The starting design is a nanobody seated against a strand and neighbouring helices of a type II toxin-antitoxin system RelE/ParE family toxin from Alphaproteobacteria. All structures here are modelled, and the effects on binding are estimates that no experiment has tested.

Target: MKRTVRLTQTARRDLLRLEDFLAEKSPEAANRAMNALSGALLSLGEHAERGRPAQEPGLRQINVPFGNSGYVIRYRIGPSAVVVTRVKHARER

Starting nanobody: EVQLVESGGGLVKPGGSLRLSCAASGFKFSQYAMAWFRQAPGKEREFVSAISTDGSTKYVDSVKGRFTISRDNAKNSLYLQMNSLRAEDTAVYYCAAAFFAVPEPGTVVYWGQGTLVTVSS

The two are predicted to dock like this:
Amino acid sequence: MKRTVRLTQTARRDLLRLEDFLAEKSPEAANRAMNALSGALLSLGEHAERGRPAQEPGLRQINVPFGNSGYVIRYRIGPSAVVVTRVKHARER
Amino acid sequence: EVQLVESGGGLVKPGGSLRLSCAASGFKFSQYAMAWFRQAPGKEREFVSAISTDGSTKYVDSVKGRFTISRDNAKNSLYLQMNSLRAEDTAVYYCAAAFFAVPEPGTVVYWGQGTLVTVSS
């Protein structure tokens, strides 16, 4: 099942924050992390059902391993789109 | 249906200027980073420039100071102003939508079909 991947304003801000944080430390590591995140986000267009239920009703999440930690993508499956609501480092709230 | 349609390519003399446009439809333009990539004959597609959702920009070193990327979210349009063009800028230029404004083609979600820029005497 193919759906477009759409980002909420909050998810868009999350991506910018993650990019800025990593690029300040290591531009090369930031590029690799963003490539991994982009691959995971693209996969939701076809494979969104693979995520496990999140705490909030109607939401799902997937983990994106990177280095010794990783990221969490939280999203909702709609009729024509997957709506990404949050993207955060695995150790954030 | 998602579409990215480039325009503004053509033949230009060295030292000249050209302005590329990319019209986007079928997705929420303002929520994506946008980028230009280019591919010269026989070469791999290479990063040229990107602009984030907040307007922050990046450029490959060989075009810094000569090219300016911009976006107009109200018109769902991406632009590349190319000044001081050189023969090595000859390529097919591709509009791209991505999750991140980084120099990696693997981050690209949607590609345009390309517009040819030829810089020749």

Numbering runs sequentially along each chain, without an antibody scheme. CDR3 supplies the hydrophobic centre: Phe99 lies against the target's Val5, Leu7, Ser38, Leu41 and Leu42, and Phe100 against its Leu15, Glu19, Met34 and Leu37. In CDR1, Gln31 and Tyr32 hydrogen-bond to the backbone of the target strand, while Lys28 sits near target Arg6. From CDR2, Thr53 rests on target Arg12 and Lys58 forms a salt bridge with target Glu19. This design is the first baseline, and a variant replaces the baseline only by outranking it.

## Step 1: Position 107

Mutating Thr107 to Asn in CDR3 leaves predicted affinity about level. Thr107 rests on target Ser38, whereas the asparagine, in a different pose, hydrogen-bonds to the backbone of target Val5 and Leu7. The alternative arrangement offers no evident advantage, so the baseline stays.

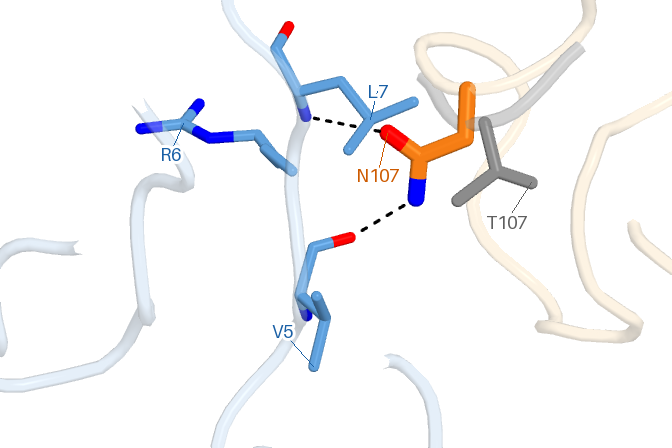
Thr107 to Asn near target Val5, Arg6 and Leu7, with the old binder laid onto the new pose (old side chain gray, new orange, target residues blue). Throughout, dashed lines are the polar contacts of just the one model drawn; the text follows the consensus of the predictions, so the two can differ.

## Step 2: Position 103

Pro103 to Asn in CDR3 is predicted to diminish binding and is dropped. The proline has no consistent target contact, yet the variant cannot be placed reliably. Proline restricts the backbone, so it may help hold the loop in shape.

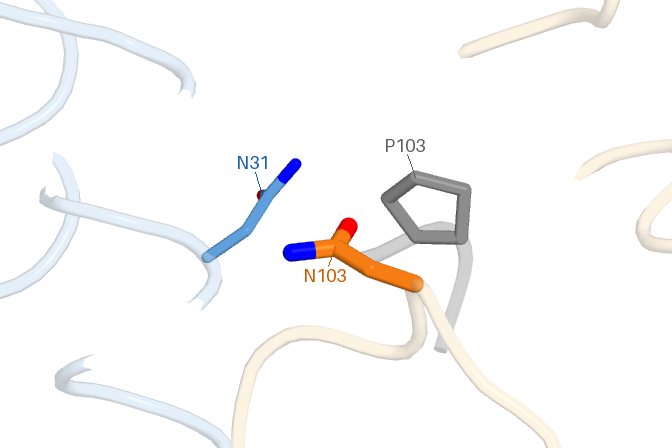
Pro103 to Asn with target Asn31, the variant overlaid on the baseline pose.

## Step 3: Positions 100 and 109

Together, Phe100 to Tyr and Val109 to Met underperform in silico, and neither is kept. Phe100 normally occupies the patch around target Leu15 and Leu37, and Val109 touches target Leu42, but the variant has no dependable pose. A buried hydroxyl or the longer methionine could be responsible.

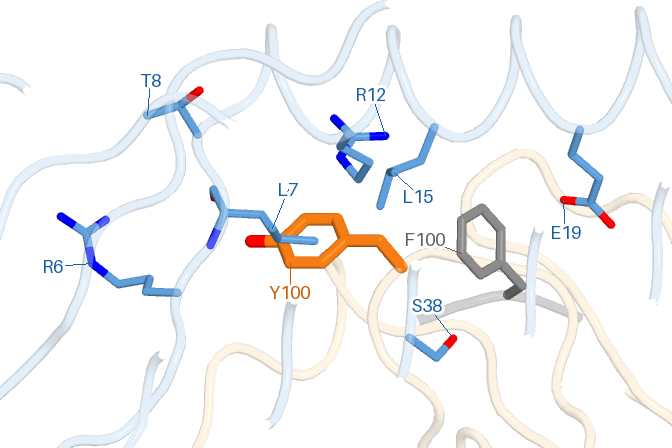
Phe100 to Tyr overlaid on the baseline pose, with target residues including Leu15, Glu19 and Ser38.

## Step 4: Position 28

With Lys28 to Thr in CDR1, predicted affinity rises. The lysine holds a positive charge close to target Arg6, while the neutral threonine makes no persistent contact. The gain therefore probably comes from relieving repulsion. This variant becomes the baseline.

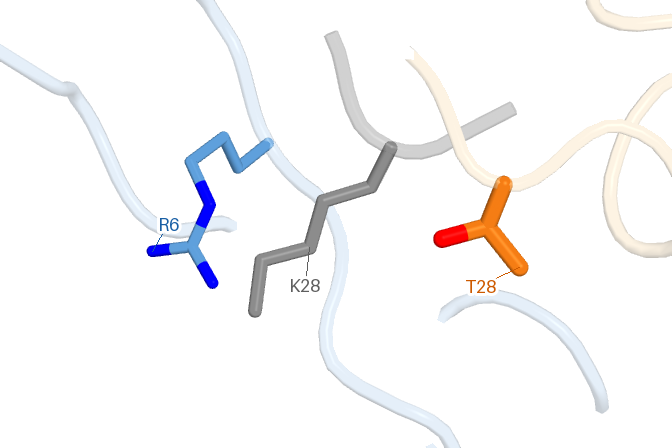
Lys28 to Thr beside target Arg6.

## Step 5: Positions 31 and 98

Gln31 to Leu in CDR1 and Ala98 to Tyr in CDR3 make the modelled interface deteriorate sharply. In the baseline, the Gln31 backbone hydrogen-bonds to target Arg12, which Ala98 just grazes. The variant finds no convincing placement, perhaps because leucine suits this polar edge poorly or tyrosine crowds it. Both are discarded.

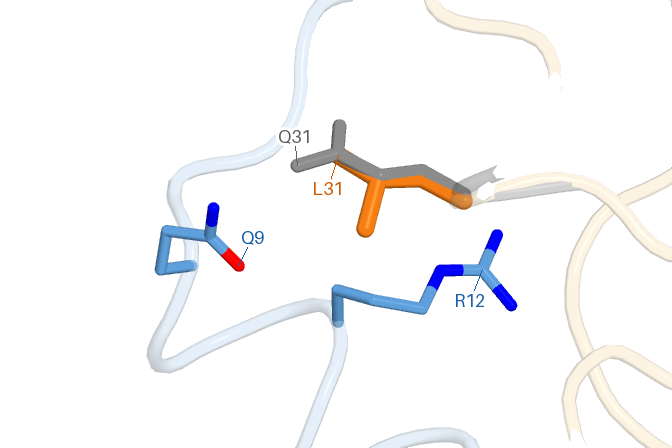
Gln31 to Leu superposed on the baseline pose, near target Gln9 and Arg12.

## Step 6: Positions 100 and 108

Phe100 to His with Val108 to Phe, both in CDR3, underperforms badly in silico and is set aside. No reliable pose emerges. Histidine is smaller and more polar than the ring it replaces against target Leu15, Met34 and Leu37, while Val108, which only brushes target Leu42, gains considerable bulk. Either could be costly.

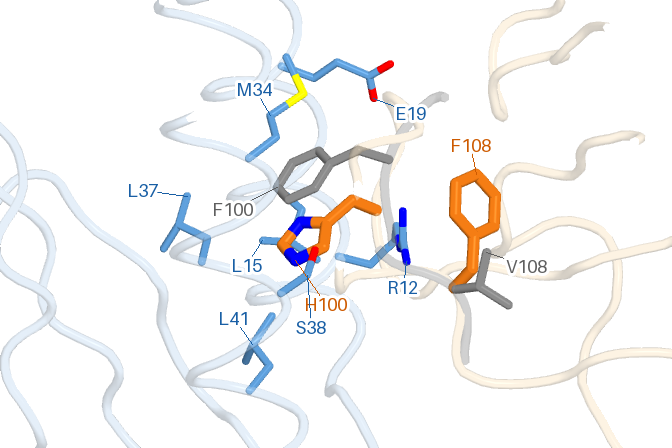
Phe100 to His and Val108 to Phe on the baseline pose, with target residues including Leu15, Met34, Leu37 and Leu41.

## Step 7: Positions 104 and 106

Predicted affinity holds steady when CDR3 takes Glu104 to Ser and Gly106 to Glu. Previously Glu104 lies against target Asn31 and Asn35, and Gly106 skims the same helix. Both replacements hydrogen-bond to target Asn35, and binder Gln31 regains a bond to the target's Leu7 backbone. Such bonds may only repay the cost of displacing water. The baseline is unchanged.

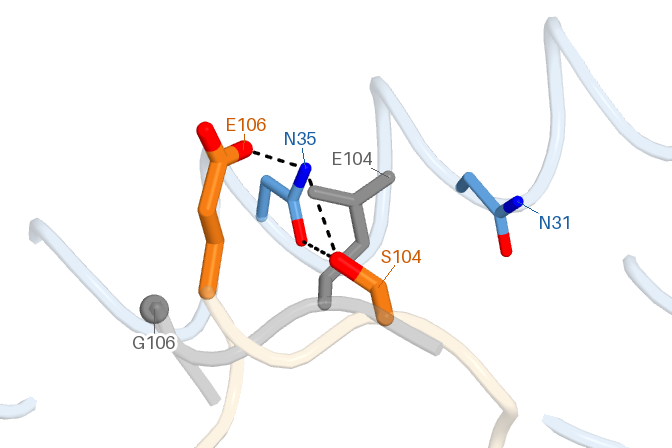
Glu104 to Ser and Gly106 to Glu beside target Asn31 and Asn35.

## Step 8: Position 99

On its own, Phe99 to Met is predicted to diminish binding greatly. The baseline ring contacts target Leu7, Leu15, Ser38, Leu41 and Leu42, and with methionine the placement becomes uncertain. Hydrophobicity alone seems insufficient, and a flexible, unbranched chain may fill this site poorly. Phe99 stays.

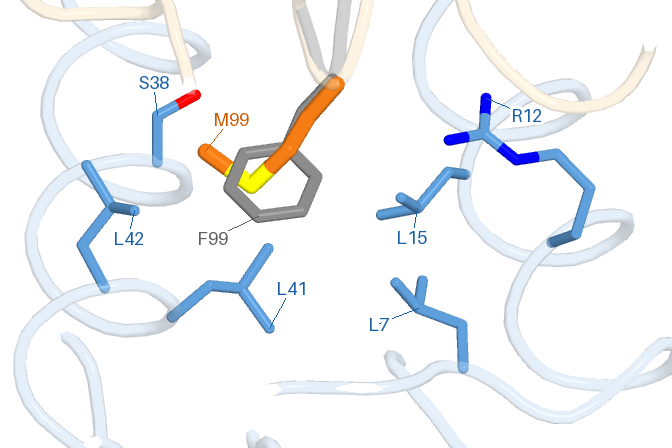
Phe99 to Met laid onto the baseline pose, among target residues including Leu7, Leu15, Leu41 and Leu42.

## Step 9: Positions 31 and 104

Combining Gln31 to Asp with Glu104 to Ser is predicted to boost binding greatly. Where Gln31 offers a backbone hydrogen bond to target Arg12, Asp31 forms salt bridges with target Arg6 and Arg12 and bonds to the Leu7 backbone. Ser104 trades the glutamate's packing for a hydrogen bond to target Asn31.

The pose shifts, bringing binder Thr28 onto target Arg6 and the Val102 backbone to target Glu19. In exchange, binder Phe99, Val102 and Thr107 lose contacts with target Arg12, Met34 and Ser38, respectively. Charge complementarity is an attractive explanation, although neither mutation is tested alone. Both enter the baseline.

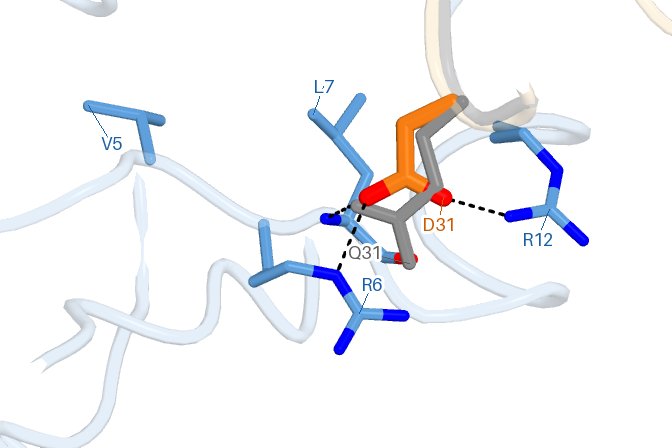
Gln31 to Asp with target Val5, Arg6, Leu7 and Arg12, the old binder laid onto the new pose.

## Step 10: Positions 99 and 101

Predicted affinity falls steeply with Phe99 to Ile and Ala101 to Tyr, so the baseline stands. There, Phe99 fills the leucine-rich site and the Ala101 backbone hydrogen-bonds to target Glu19. The variant has no trustworthy pose, and losing one ring cannot be separated from adding the other.

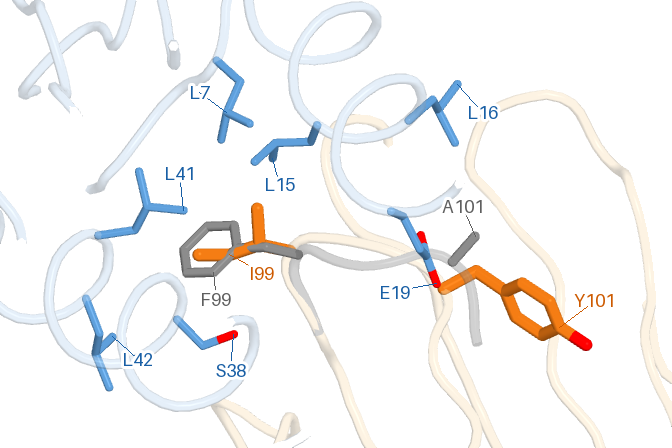
Phe99 to Ile and Ala101 to Tyr on the baseline pose, with target residues including Leu7, Leu16, Glu19 and Leu41.

## Step 11: Position 107

Thr107 to Asn, applied to the current baseline, outperforms it in silico and is carried forward. Like threonine, asparagine rests on target Met34 and Asn35, but it adds a side-chain hydrogen bond to Asn35 and bonds from its backbone to Asn35 and Ser38. These apparently outweigh binder Gly106's lost backbone bond to Asn35. The same mutation is neutral in step 1, suggesting that its value depends on how the loop is seated.

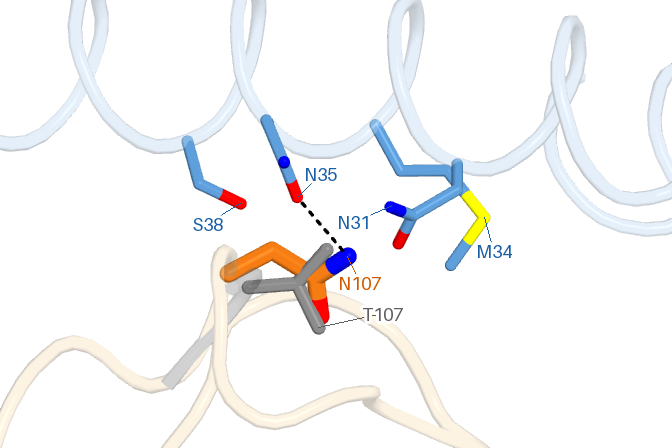
Thr107 to Asn with target Asn31, Met34, Asn35 and Ser38.

## Step 12: Positions 100 and 106

After Phe100 to Ile and Gly106 to His, the modelled interface deteriorates markedly, and both are rejected. Ile100 keeps the hydrophobic partners but exchanges target Glu19 for Ser38, while position 106 moves its faint contact from target Asn35 to Leu42. The pose shifts, and binder Thr28 and Asp31 lose their bonds to target Arg6. New contacts, including a salt bridge from binder Lys58 to target Glu19, evidently fail to compensate.

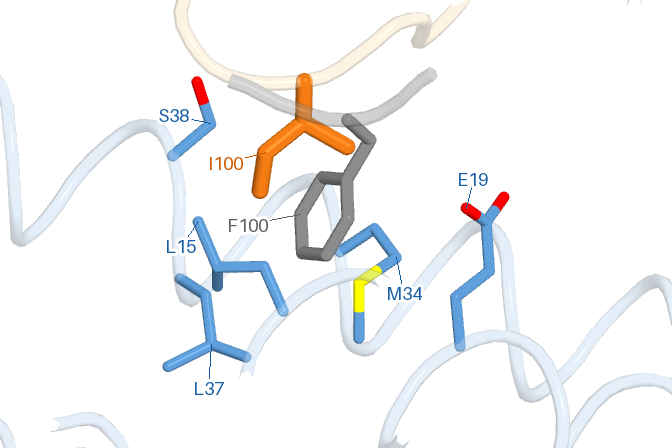
Phe100 to Ile among target Leu15, Glu19, Met34, Leu37 and Ser38.

## Step 13: Positions 53 and 99

Thr53 to Trp in CDR2, paired with Phe99 to Ile, roughly matches the baseline in silico and is not adopted. Trp53 keeps target Arg12 and also reaches Leu16. Ile99 retains target Ser38 and Leu41 and gains Leu15, but gives up Val5, Leu7 and Leu42. A branched aliphatic residue can thus serve here, though the tryptophan may be offsetting a loss.

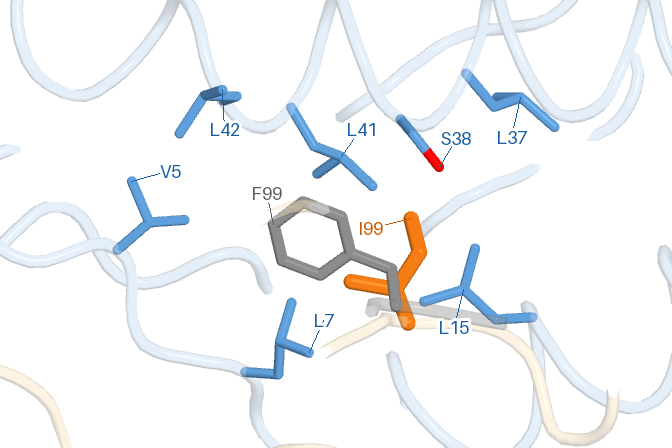
Phe99 to Ile with target residues including Val5, Leu7, Leu15, Ser38 and Leu41.

## Step 14: Position 100

Phe100 to Trp makes little difference to predicted binding. The indole covers the same target residues and adds hydrogen bonds to target Ser38 and the Met34 backbone, while binder Phe99 loses touch with target Leu42. The site seems to accept a larger aromatic without rewarding it, and Phe100 remains.

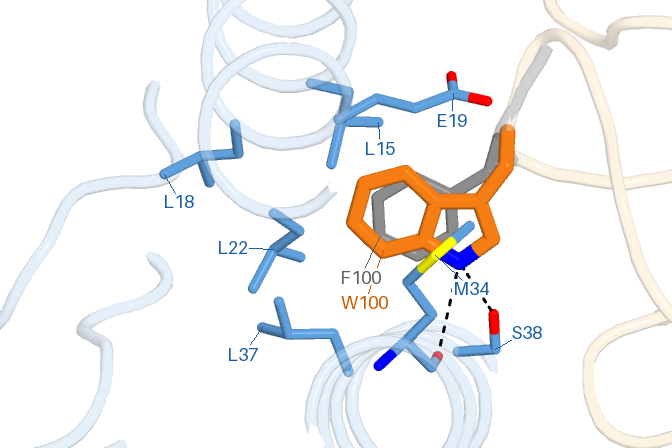
Phe100 to Trp with target residues including Leu15, Glu19, Met34, Leu37 and Ser38.

## Step 15: Positions 33 and 53

With Ala33 to Asn in CDR1 and Thr53 to Ser in CDR2, the modelled interface improves, and the pair joins the baseline. Position 33 has no stable target contact before or after, and Ser53 touches target Arg12 more lightly than threonine does. Binder Tyr32 now settles against target Leu7, hinting at an indirect effect, but the mutated residues' own contacts do not explain the gain.

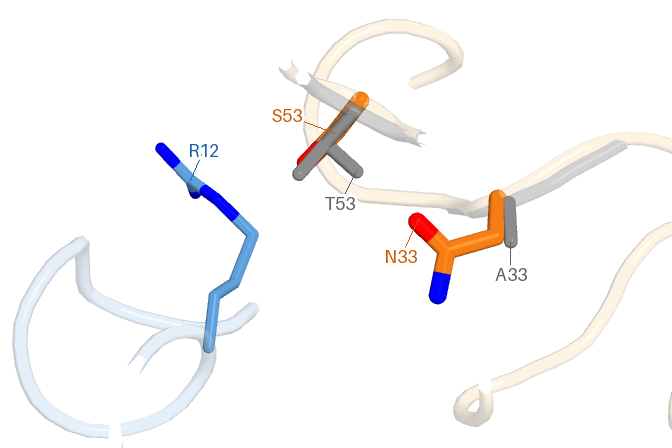
Thr53 to Ser and Ala33 to Asn with target Arg12.

## Step 16: Positions 26 and 101

Predicted affinity falls with Gly26 to Gln in CDR1 and Ala101 to Asn in CDR3, so neither is retained. Position 26 still grazes target Thr4, and the backbone at 101 still bonds to target Glu19. The only visible clue is that binder Tyr32 loses its packing against target Leu7.

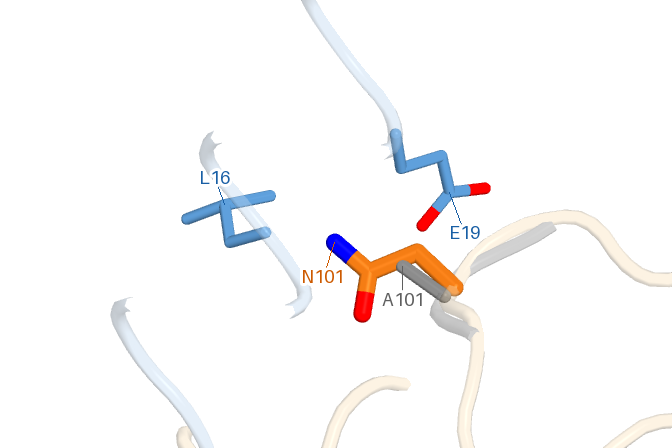
Ala101 to Asn near target Leu16 and Glu19.

## Step 17: Positions 106 and 107

Gly106 to Tyr plus Asn107 to Val underperforms severely in silico, leaving the baseline in place. Tyr106 gains packing on target Asn31 and a backbone bond to Asn35, and binder Val102 picks up contacts too. However, Val107 keeps only target Met34, losing the hydrogen bonds to Asn35 and Ser38, and binder Tyr32 releases target Val5 and Leu7. Those losses plausibly dominate.

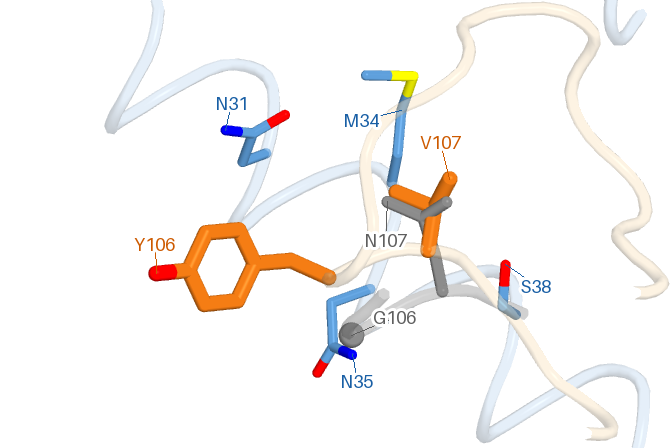
Asn107 to Val and Gly106 to Tyr with target Asn31, Met34, Asn35 and Ser38.

## The design and its target

The best of the series is the step 15 variant, which far outperforms the start in silico and has a confidently predicted interface. It carries Lys28 to Thr, Gln31 to Asp, Ala33 to Asn, Thr53 to Ser, Glu104 to Ser and Thr107 to Asn.

Final nanobody: EVQLVESGGGLVKPGGSLRLSCAASGFTFSDYNMAWFRQAPGKEREFVSAISSDGSTKYVDSVKGRFTISRDNAKNSLYLQMNSLRAEDTAVYYCAAAFFAVPSPGNVVYWGQGTLVTVSS

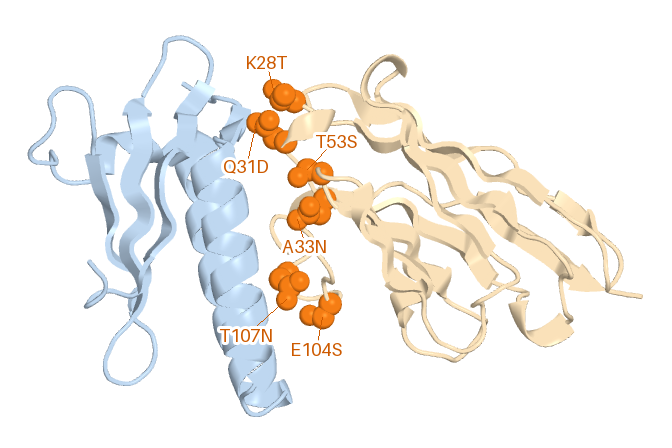
The whole final complex, with the target pale blue, the binder pale orange and side chains that differ from the start as orange spheres.

The predictions favor a hydrophobic centre at binder positions 99 and 100. Phenylalanine suits both, with tryptophan tolerated at 100 and isoleucine at 99 in one pairing. Facing the target's Arg6 and Arg12, they favor a neutral residue at 28 and an acidic one at 31, with Tyr32 held against the strand. Along the target helix bearing Asn31, Asn35 and Ser38, they favor compact hydrogen-bonding residues, notably Asn107 once the pose suits it. Ser104, Asn33 and Ser53 belong to favorable pairs, but their individual worth is unresolved.

The same predictions argue against a positive charge at 28, methionine at 99 and asparagine in place of Pro103. Less conclusively, because the mutations come in pairs, they disfavor tyrosine, histidine or isoleucine at 100, larger residues at 101, and hydrophobic replacements at 31 or 107.